How can a nanobody hold on to a surface that combines greasy helices with an exposed strand? Nonpolar side chains need shapes that fit against them, while backbone groups and polar side chains need hydrogen-bond partners to replace water. That is the problem posed by this site on a bacterial integron gene cassette protein.

Target sequence: MRNLYTKSLEADIRQACNAAGASEPERNRDGILETTLADGETTVVIVPDEALRLVFKQDGKVTGTAALTGHMASPVMIALLLENANI

Starting nanobody: QVQLQQSGGGLVQAGGSLRLSCAASGRGASRRAIGWFRQAPGKEREFVGGITGRTRFTTYADSVRGRFTISRDDAKATVYLQMNSLKPEDTAVYYCATADPTPSGGFFRFEIIWGQGTQVTVSS

Here is the predicted structure of the unmutated complex.
Amino acid sequence: MRNLYTKSLEADIRQACNAAGASEPERNRDGILETTLADGETTVVIVPDEALRLVFKQDGKVTGTAALTGHMASPVMIALLLENANI
Amino acid sequence: QVQLQQSGGGLVQAGGSLRLSCAASGRGASRRAIGWFRQAPGKEREFVGGITGRTRFTTYADSVRGRFTISRDDAKATVYLQMNSLKPEDTAVYYCATADPTPSGGFFRFEIIWGQGTQVTVSS
Repeated sequence: MRNLYTKSLEADIRQACNAAGASEPERNRDGILETTLADGETTVVIVPDEALRLVFKQDGKVTGTAALTGHMASPVMIALLLENANI
Repeated sequence: QVQLQQSGGGLVQAGGSLRLSCAASGRGASRRAIGWFRQAPGKEREFVGGITGRTRFTTYADSVRGRFTISRDDAKATVYLQMNSLKPEDTAVYYCATADPTPSGGFFRFEIIWGQGTQVTVSS
């Protein structure tokens, strides 16, 4: 069982998903959190790396990316990326 | 393309108050989530607080919780940072920020769009 997230980061991600109207994130087989945006068509993979990386997908294809470095990786900034994908 | 124009700021004595404004223009301006950041001399830019567009969810850094309040006026596409009970350690350049999806070679890349910055100086 791999936990790629600190407890505080995971809580921030879950709070951000809720604030953005996205689905409750679930771990995929690699232990990476995935959520579906309010449009019901976009899935987002949220990868903890040196930066927090977001990969947006529709129909299995990557449609966009974002990265938040340490001082930017707050619940509101994560939610900002999730909300602005629907604009 | 979205743009952010800041206003407000200035010099204030400790215990005083200021209100900063961040006005968005361009695509989706009235629906944007906005984050506030600050950067003191010699330090890294740090998160202060932010507000989402649709749900109006707010969050604050621990150092400002209870003293700073963020609100928005969607008709003016403007987000406000109300700063009360200011302390000398709040002295910094304050920036608002949002993210904008920009097409690039068949993909969208999200770019962080920054306001121009405004100086807040709190004297003791």

All structures and outcomes here come from computer predictions, not measurements. Numbering runs sequentially along each chain, without an antibody numbering scheme. Each variant edits the nanobody and is compared with the reference, the best design so far.

## Variant 1: CDR2 and CDR3

Problem: Binder T58 has no stable contact, F107 touches target V62, and F108 lies on target T63 and G64, its backbone hydrogen-bonding to T63 and T65. What does T58→N + F107→W + F108→T do?

Solution: The variant ranks worse. W107 still touches target V62, while T108 keeps only the backbone bonds. Lost packing at 108 is a plausible cause, though the edits cannot be separated.

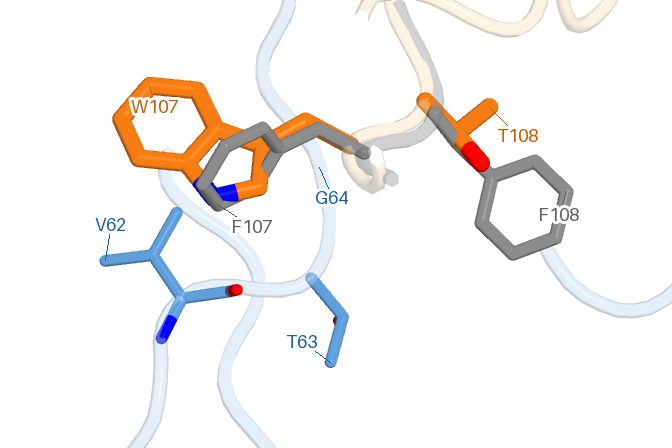
F108→T and F107→W beside target V62, T63 and G64, with old side chains gray, new ones orange and target residues blue. Throughout, dashed lines are the polar contacts of just the one model drawn; only those that persist from model to model count as bonds in the text.

## Variant 2: position 112

Problem: In CDR3, I112 rests on target M72. How does the aromatic edit I112→F fare?

Solution: It ranks better and becomes the reference. F112 packs against target L68 and M77, although binder W114 loses its contact with M72. The broad ring probably covers this nonpolar patch more fully than isoleucine.

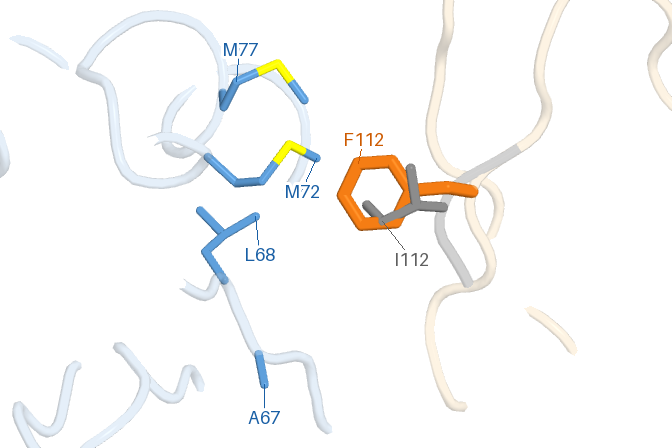
I112→F near target L68, M72 and M77.

## Variant 3: position 108

Problem: Binder F108 now packs against target F56, T63 and G64. Can the more polar ring of F108→H stand in?

Solution: The ranking is worse. H108 retains the backbone bonds but loses the packing, suggesting that strand pairing alone is not enough and the side chain's nonpolar surface matters.

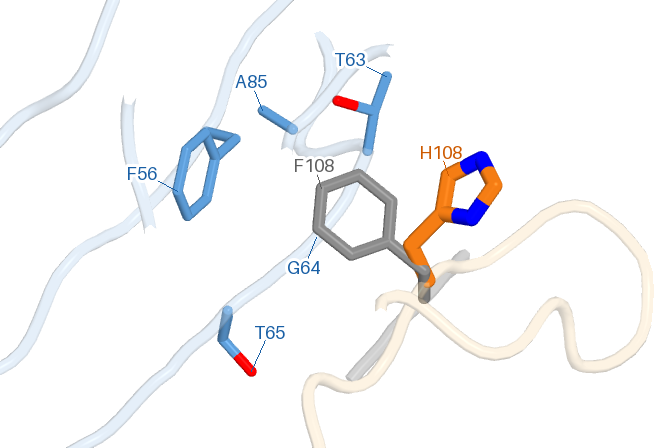
F108→H near target F56, T63, G64 and T65.

## Variant 4: position 51

Problem: I51 in CDR2 only grazes target V76. What follows from shortening it with I51→V?

Solution: The variant ranks about the same, and the reference stays. Valine grazes target V76 too, so the missing carbon probably contributed little.

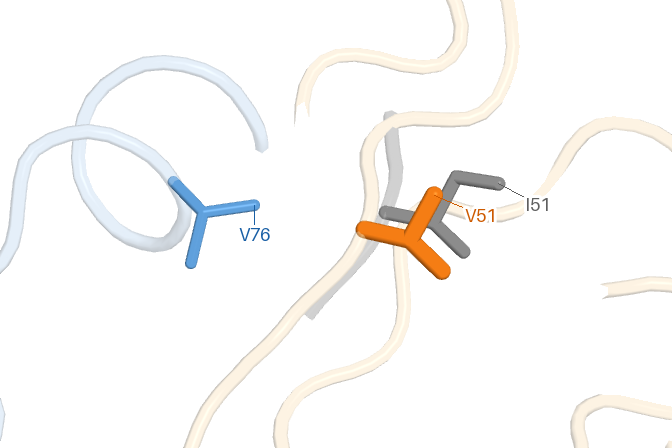
I51→V near target V76.

## Variant 5: position 34

Problem: I34 in CDR1 makes marginal contact with target L80. What happens when I34→G removes the side chain?

Solution: The ranking hardly moves, and the edit is not kept. G34 remains marginal, while other contacts come and go. This side chain seems to add little to the interface, though it may matter for folding.

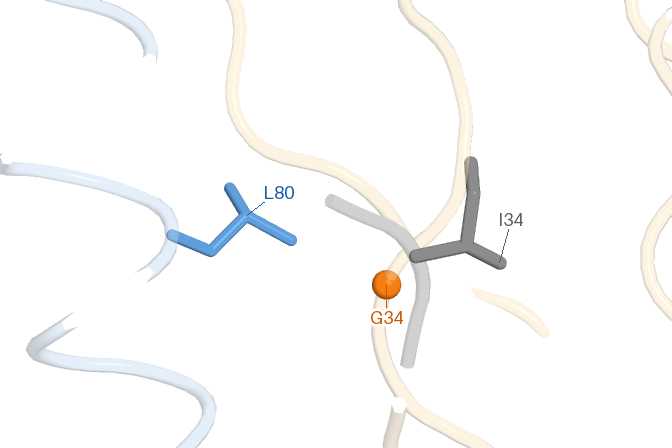
I34→G near target L80.

## Variant 6: position 99

Problem: In CDR3, A99 hydrogen-bonds through its backbone to target N84. How does the larger, polar A99→T compare?

Solution: It ranks worse, even though T99 adds packing on target L80 and L81 and a further hydrogen bond to N84. The contacts do not explain this; a branched side chain may strain a tight spot.

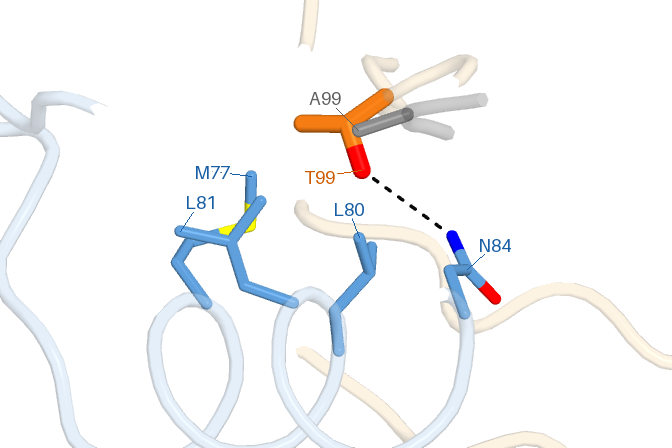
A99→T near target L80, L81 and N84.

## Variant 7: position 107

Problem: Binder F107 lies against target T63 and G64. What does the added hydroxyl of F107→Y change?

Solution: The two rank about level, so phenylalanine stays. Y107 only brushes target V62 and T63, which suggests that close packing here is not decisive.

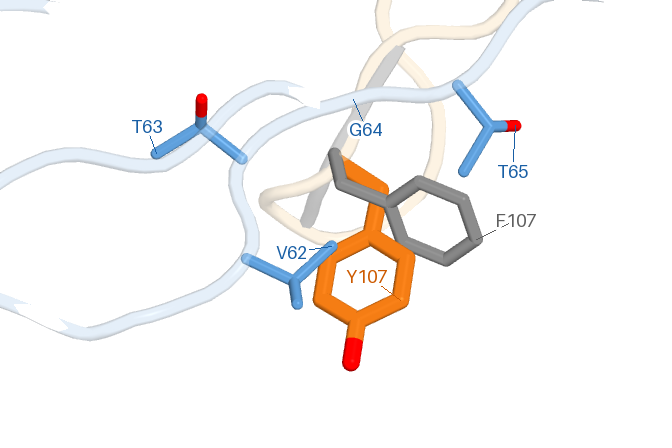
F107→Y near target V62, T63 and G64.

## Variant 8: across the site

Problem: Binder R27 packs on target I87 and hydrogen-bonds to its backbone, T59 touches target V76, and F112 covers target L68 and M77. Where does R27→Y + T59→L + F112→M land?

Solution: This combination ranks worse. L59 adds target Q15 and P75, but Y27 loses the hydrogen bond and M112 loses target L68. Either loss could outweigh the gain.

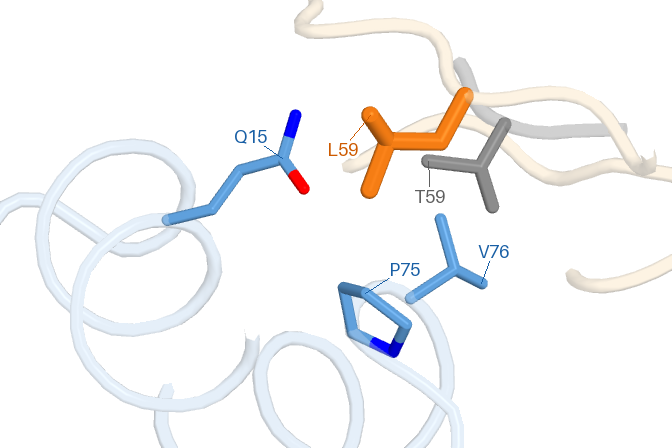
T59→L near target Q15, P75 and V76.

## Variant 9: an edit in each CDR

Problem: Binder R31 skims target E83 and I87, G53 bonds through its backbone to target E83, and F108 packs on target F56, T63 and G64. What comes of R31→K + G53→K + F108→L?

Solution: The ranking is essentially unchanged, as is the reference. K31 stays peripheral, K53 keeps the backbone bond, and L108 packs on target F56 and A85. Leucine may supply enough nonpolar surface, unless the edits offset one another.

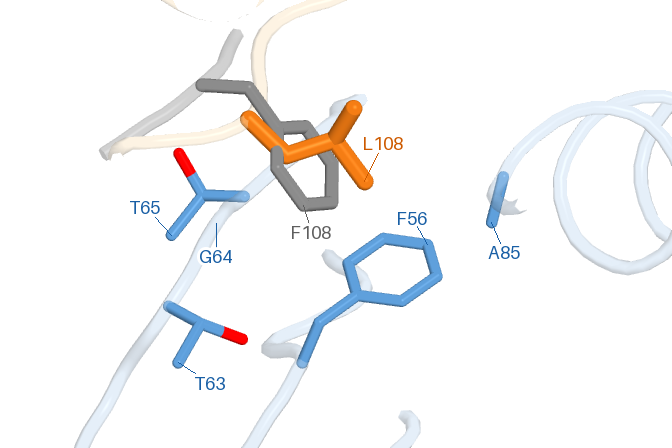
F108→L near target F56, T63, G64 and A85.

## Variant 10: position 110

Problem: In CDR3, F110 sits among target F56, A66, L81, N84 and A85, its backbone paired with T65. How does the smaller F110→L do?

Solution: It ranks far better and is the new reference. L110 keeps the same partners, while binder F108 gains target A85 and binder F57 gains target V76. Those changes are modest for so large an effect; leucine may fit this pocket with less crowding.

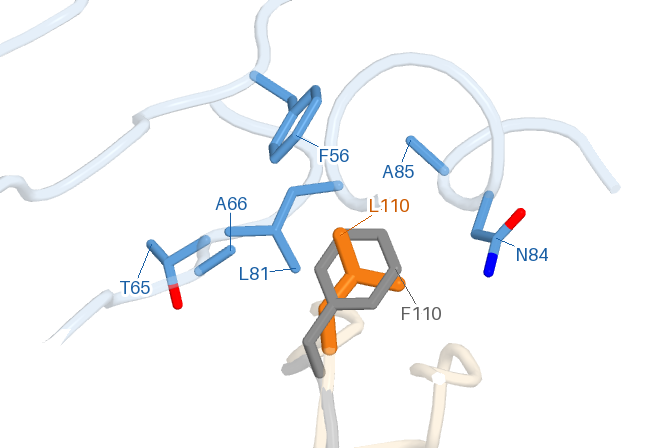
F110→L among target F56, A66, L81, N84 and A85.

## Variant 11: CDR1 and CDR3

Problem: Binder R32 touches target I87, F108 pairs with the target strand, and F112 covers target L68, M72, M77 and L81. What is the effect of R32→K + F108→P + F112→Q?

Solution: The variant ranks far worse, with no reliable placement on the target. Proline lacks the backbone NH used in strand pairing, and glutamine is polar for so greasy a patch. Both are plausible causes, but neither is isolated.

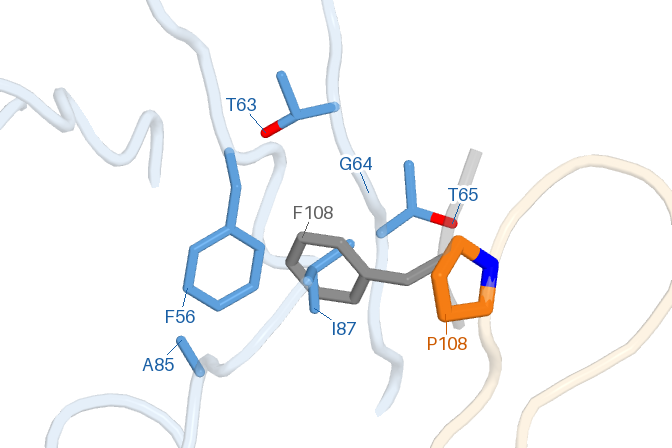
F108→P near target F56, T63, G64 and T65.

## Variant 12: CDR2 and CDR3

Problem: Binder G53 bonds to target E83, P101 grazes target N84, A85 and I87, and F108 packs on target F56, T63, G64 and A85. How does G53→S + P101→K + F108→Y fare?

Solution: It ranks better, and all three edits carry forward. S53 keeps the backbone bond, and Y108 keeps the strand pairing and all the packing except target A85. K101 packs on target A85 and hydrogen-bonds to the backbone of A85 and I87. Lysine's reach and positive charge may suit the end of the target helix, though the credit cannot be divided.

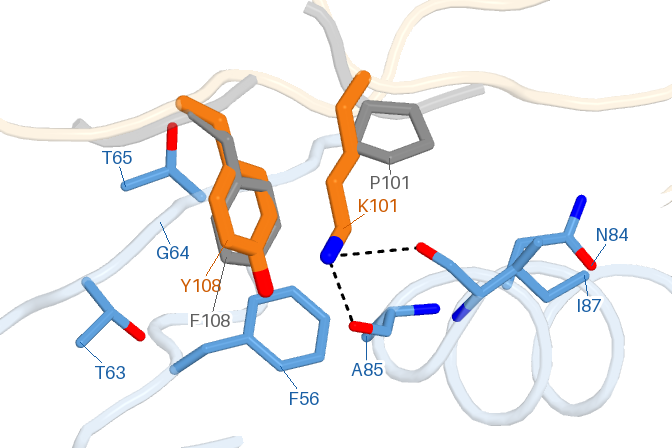
F108→Y and P101→K near target F56, T63, G64, A85 and I87.

## Variant 13: CDR1 and CDR3

Problem: Binder A33 touches target L80, Y108 lies on target F56, T63 and G64, and F112 covers target L68, M72, M77 and L81. What results from A33→L + Y108→M + F112→I?

Solution: The result ranks far worse. L33 adds target E83, but M108 retains only backbone bonds and I112 loses target M72. Weaker CDR3 packing is a likely contributor, and bulk at 33 could be another.

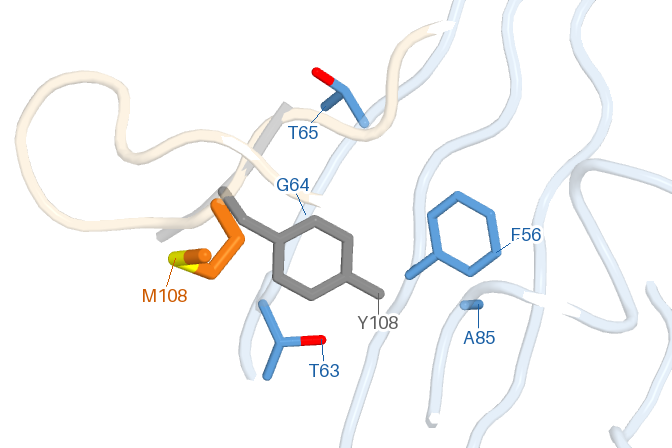
Y108→M near target F56, T63, G64 and T65.

## Variant 14: position 112

Problem: Binder F112 spans target L68, M72, M77 and L81. What does the long, charged side chain of F112→K do there?

Solution: Lysine ranks worse, packing only on target M77. A narrow chain probably cannot cover the patch as the ring does, and its charge has no evident partner.

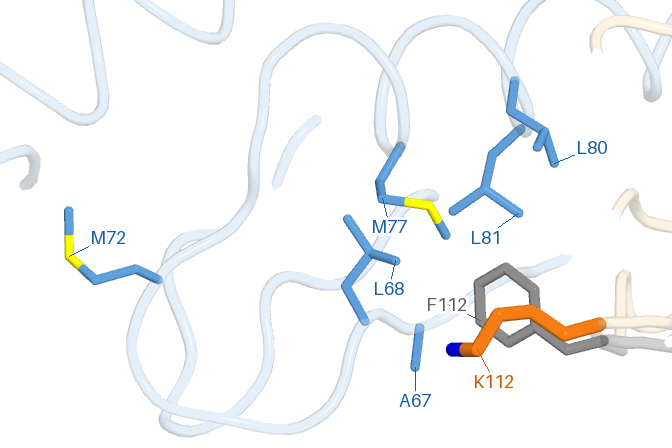
F112→K near target L68, M72, M77 and L81.

## Variant 15: position 35

Problem: G35 in CDR1 lies just within reach of target M77 and L80. How does G35→D compare?

Solution: It ranks far worse. D35 presses on target L80, and binder F47 loses target S74 and M77. A carboxylate against a nonpolar helix face probably costs hydration and may also displace the helix.

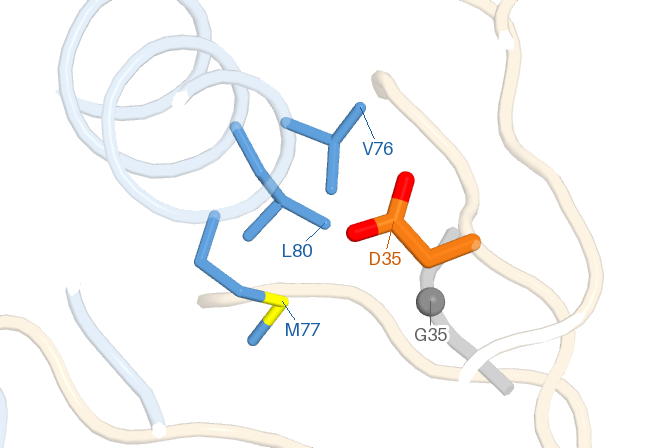
G35→D near target V76, M77 and L80.

## Variant 16: CDR1 and CDR3

Problem: Binder R31 touches target I87, L110 fills the pocket by target F56 and L81, and F112 covers the neighboring patch. What about R31→L + L110→F + F112→L?

Solution: Together they rank far worse. L31 has no lasting contact, F110 keeps leucine's partners, and L112 loses target L68 and L81. The drop agrees with the earlier single edits favoring leucine at 110 and phenylalanine at 112.

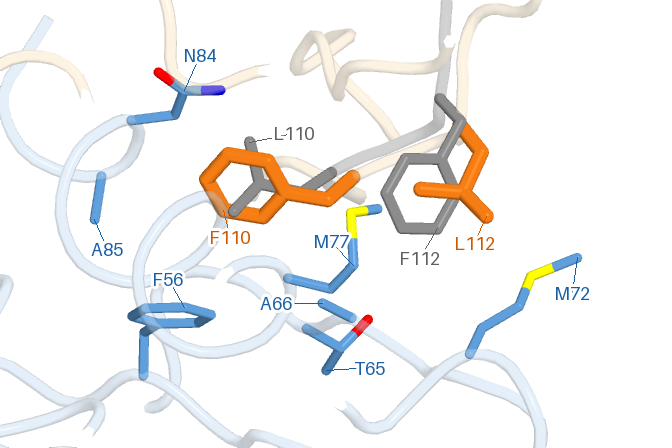
L110→F and F112→L near target F56, A66, M72, M77 and A85.

## Variant 17: CDR2 and CDR3

Problem: Binder F57 packs on target Q15, A19, P75 and V76, A99 bonds to target N84, and R109 skims target T65. What does F57→G + A99→L + R109→Q bring?

Solution: This variant ranks far worse. G57 loses its contacts, Q109 remains marginal, and L99 trades the backbone bond for packing on target L80, L81 and N84. Losing the ring and crowding position 99 may both contribute.

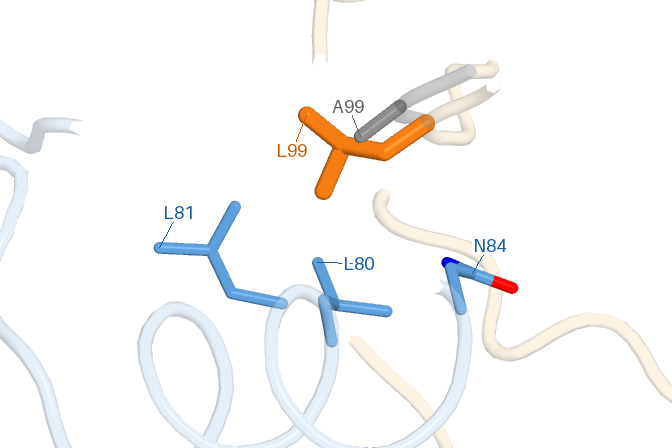
A99→L near target L80, L81 and N84.

## What the target wants

The best design overall is variant 12, which ranks far better than the start and has a confidently predicted interface. It carries G53→S + P101→K + F108→Y + F110→L + I112→F.

Final nanobody: QVQLQQSGGGLVQAGGSLRLSCAASGRGASRRAIGWFRQAPGKEREFVGGITSRTRFTTYADSVRGRFTISRDDAKATVYLQMNSLKPEDTAVYYCATADKTPSGGFYRLEFIWGQGTQVTVSS

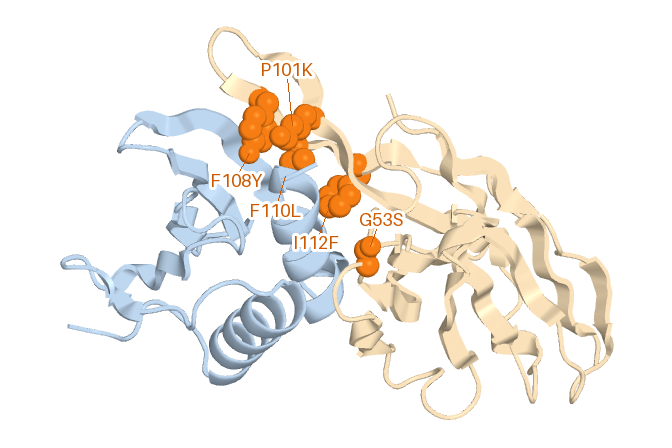
The whole final complex, with the target pale blue, the binder pale orange and side chains that differ from the start as orange spheres.

The predictions favor a CDR3 that pairs its backbone with target T63 and T65 and packs nonpolar side chains alongside. The clearest preferences are leucine over phenylalanine at binder 110, between the target's strands and helix, and phenylalanine at 112, over target L68, M72, M77 and L81. Binder 108 appears to need a side chain that packs on target F56, as tyrosine, phenylalanine and leucine do.

Around this core, the favored design puts binder F37 and F47 against target M77, and F57 against target A19 and V76. It hydrogen-bonds to target E83 and N84, and reaches the backbone at the target's end with binder R27 and K101. The separate worth of these contacts is less certain.

The predictions argue for keeping binder 35 and 99 small, and against aspartate at 35, lysine at 112, and histidine or, probably, proline at 108. Added contacts alone do not ensure stronger predicted binding: size and polarity appear to need matching to each spot.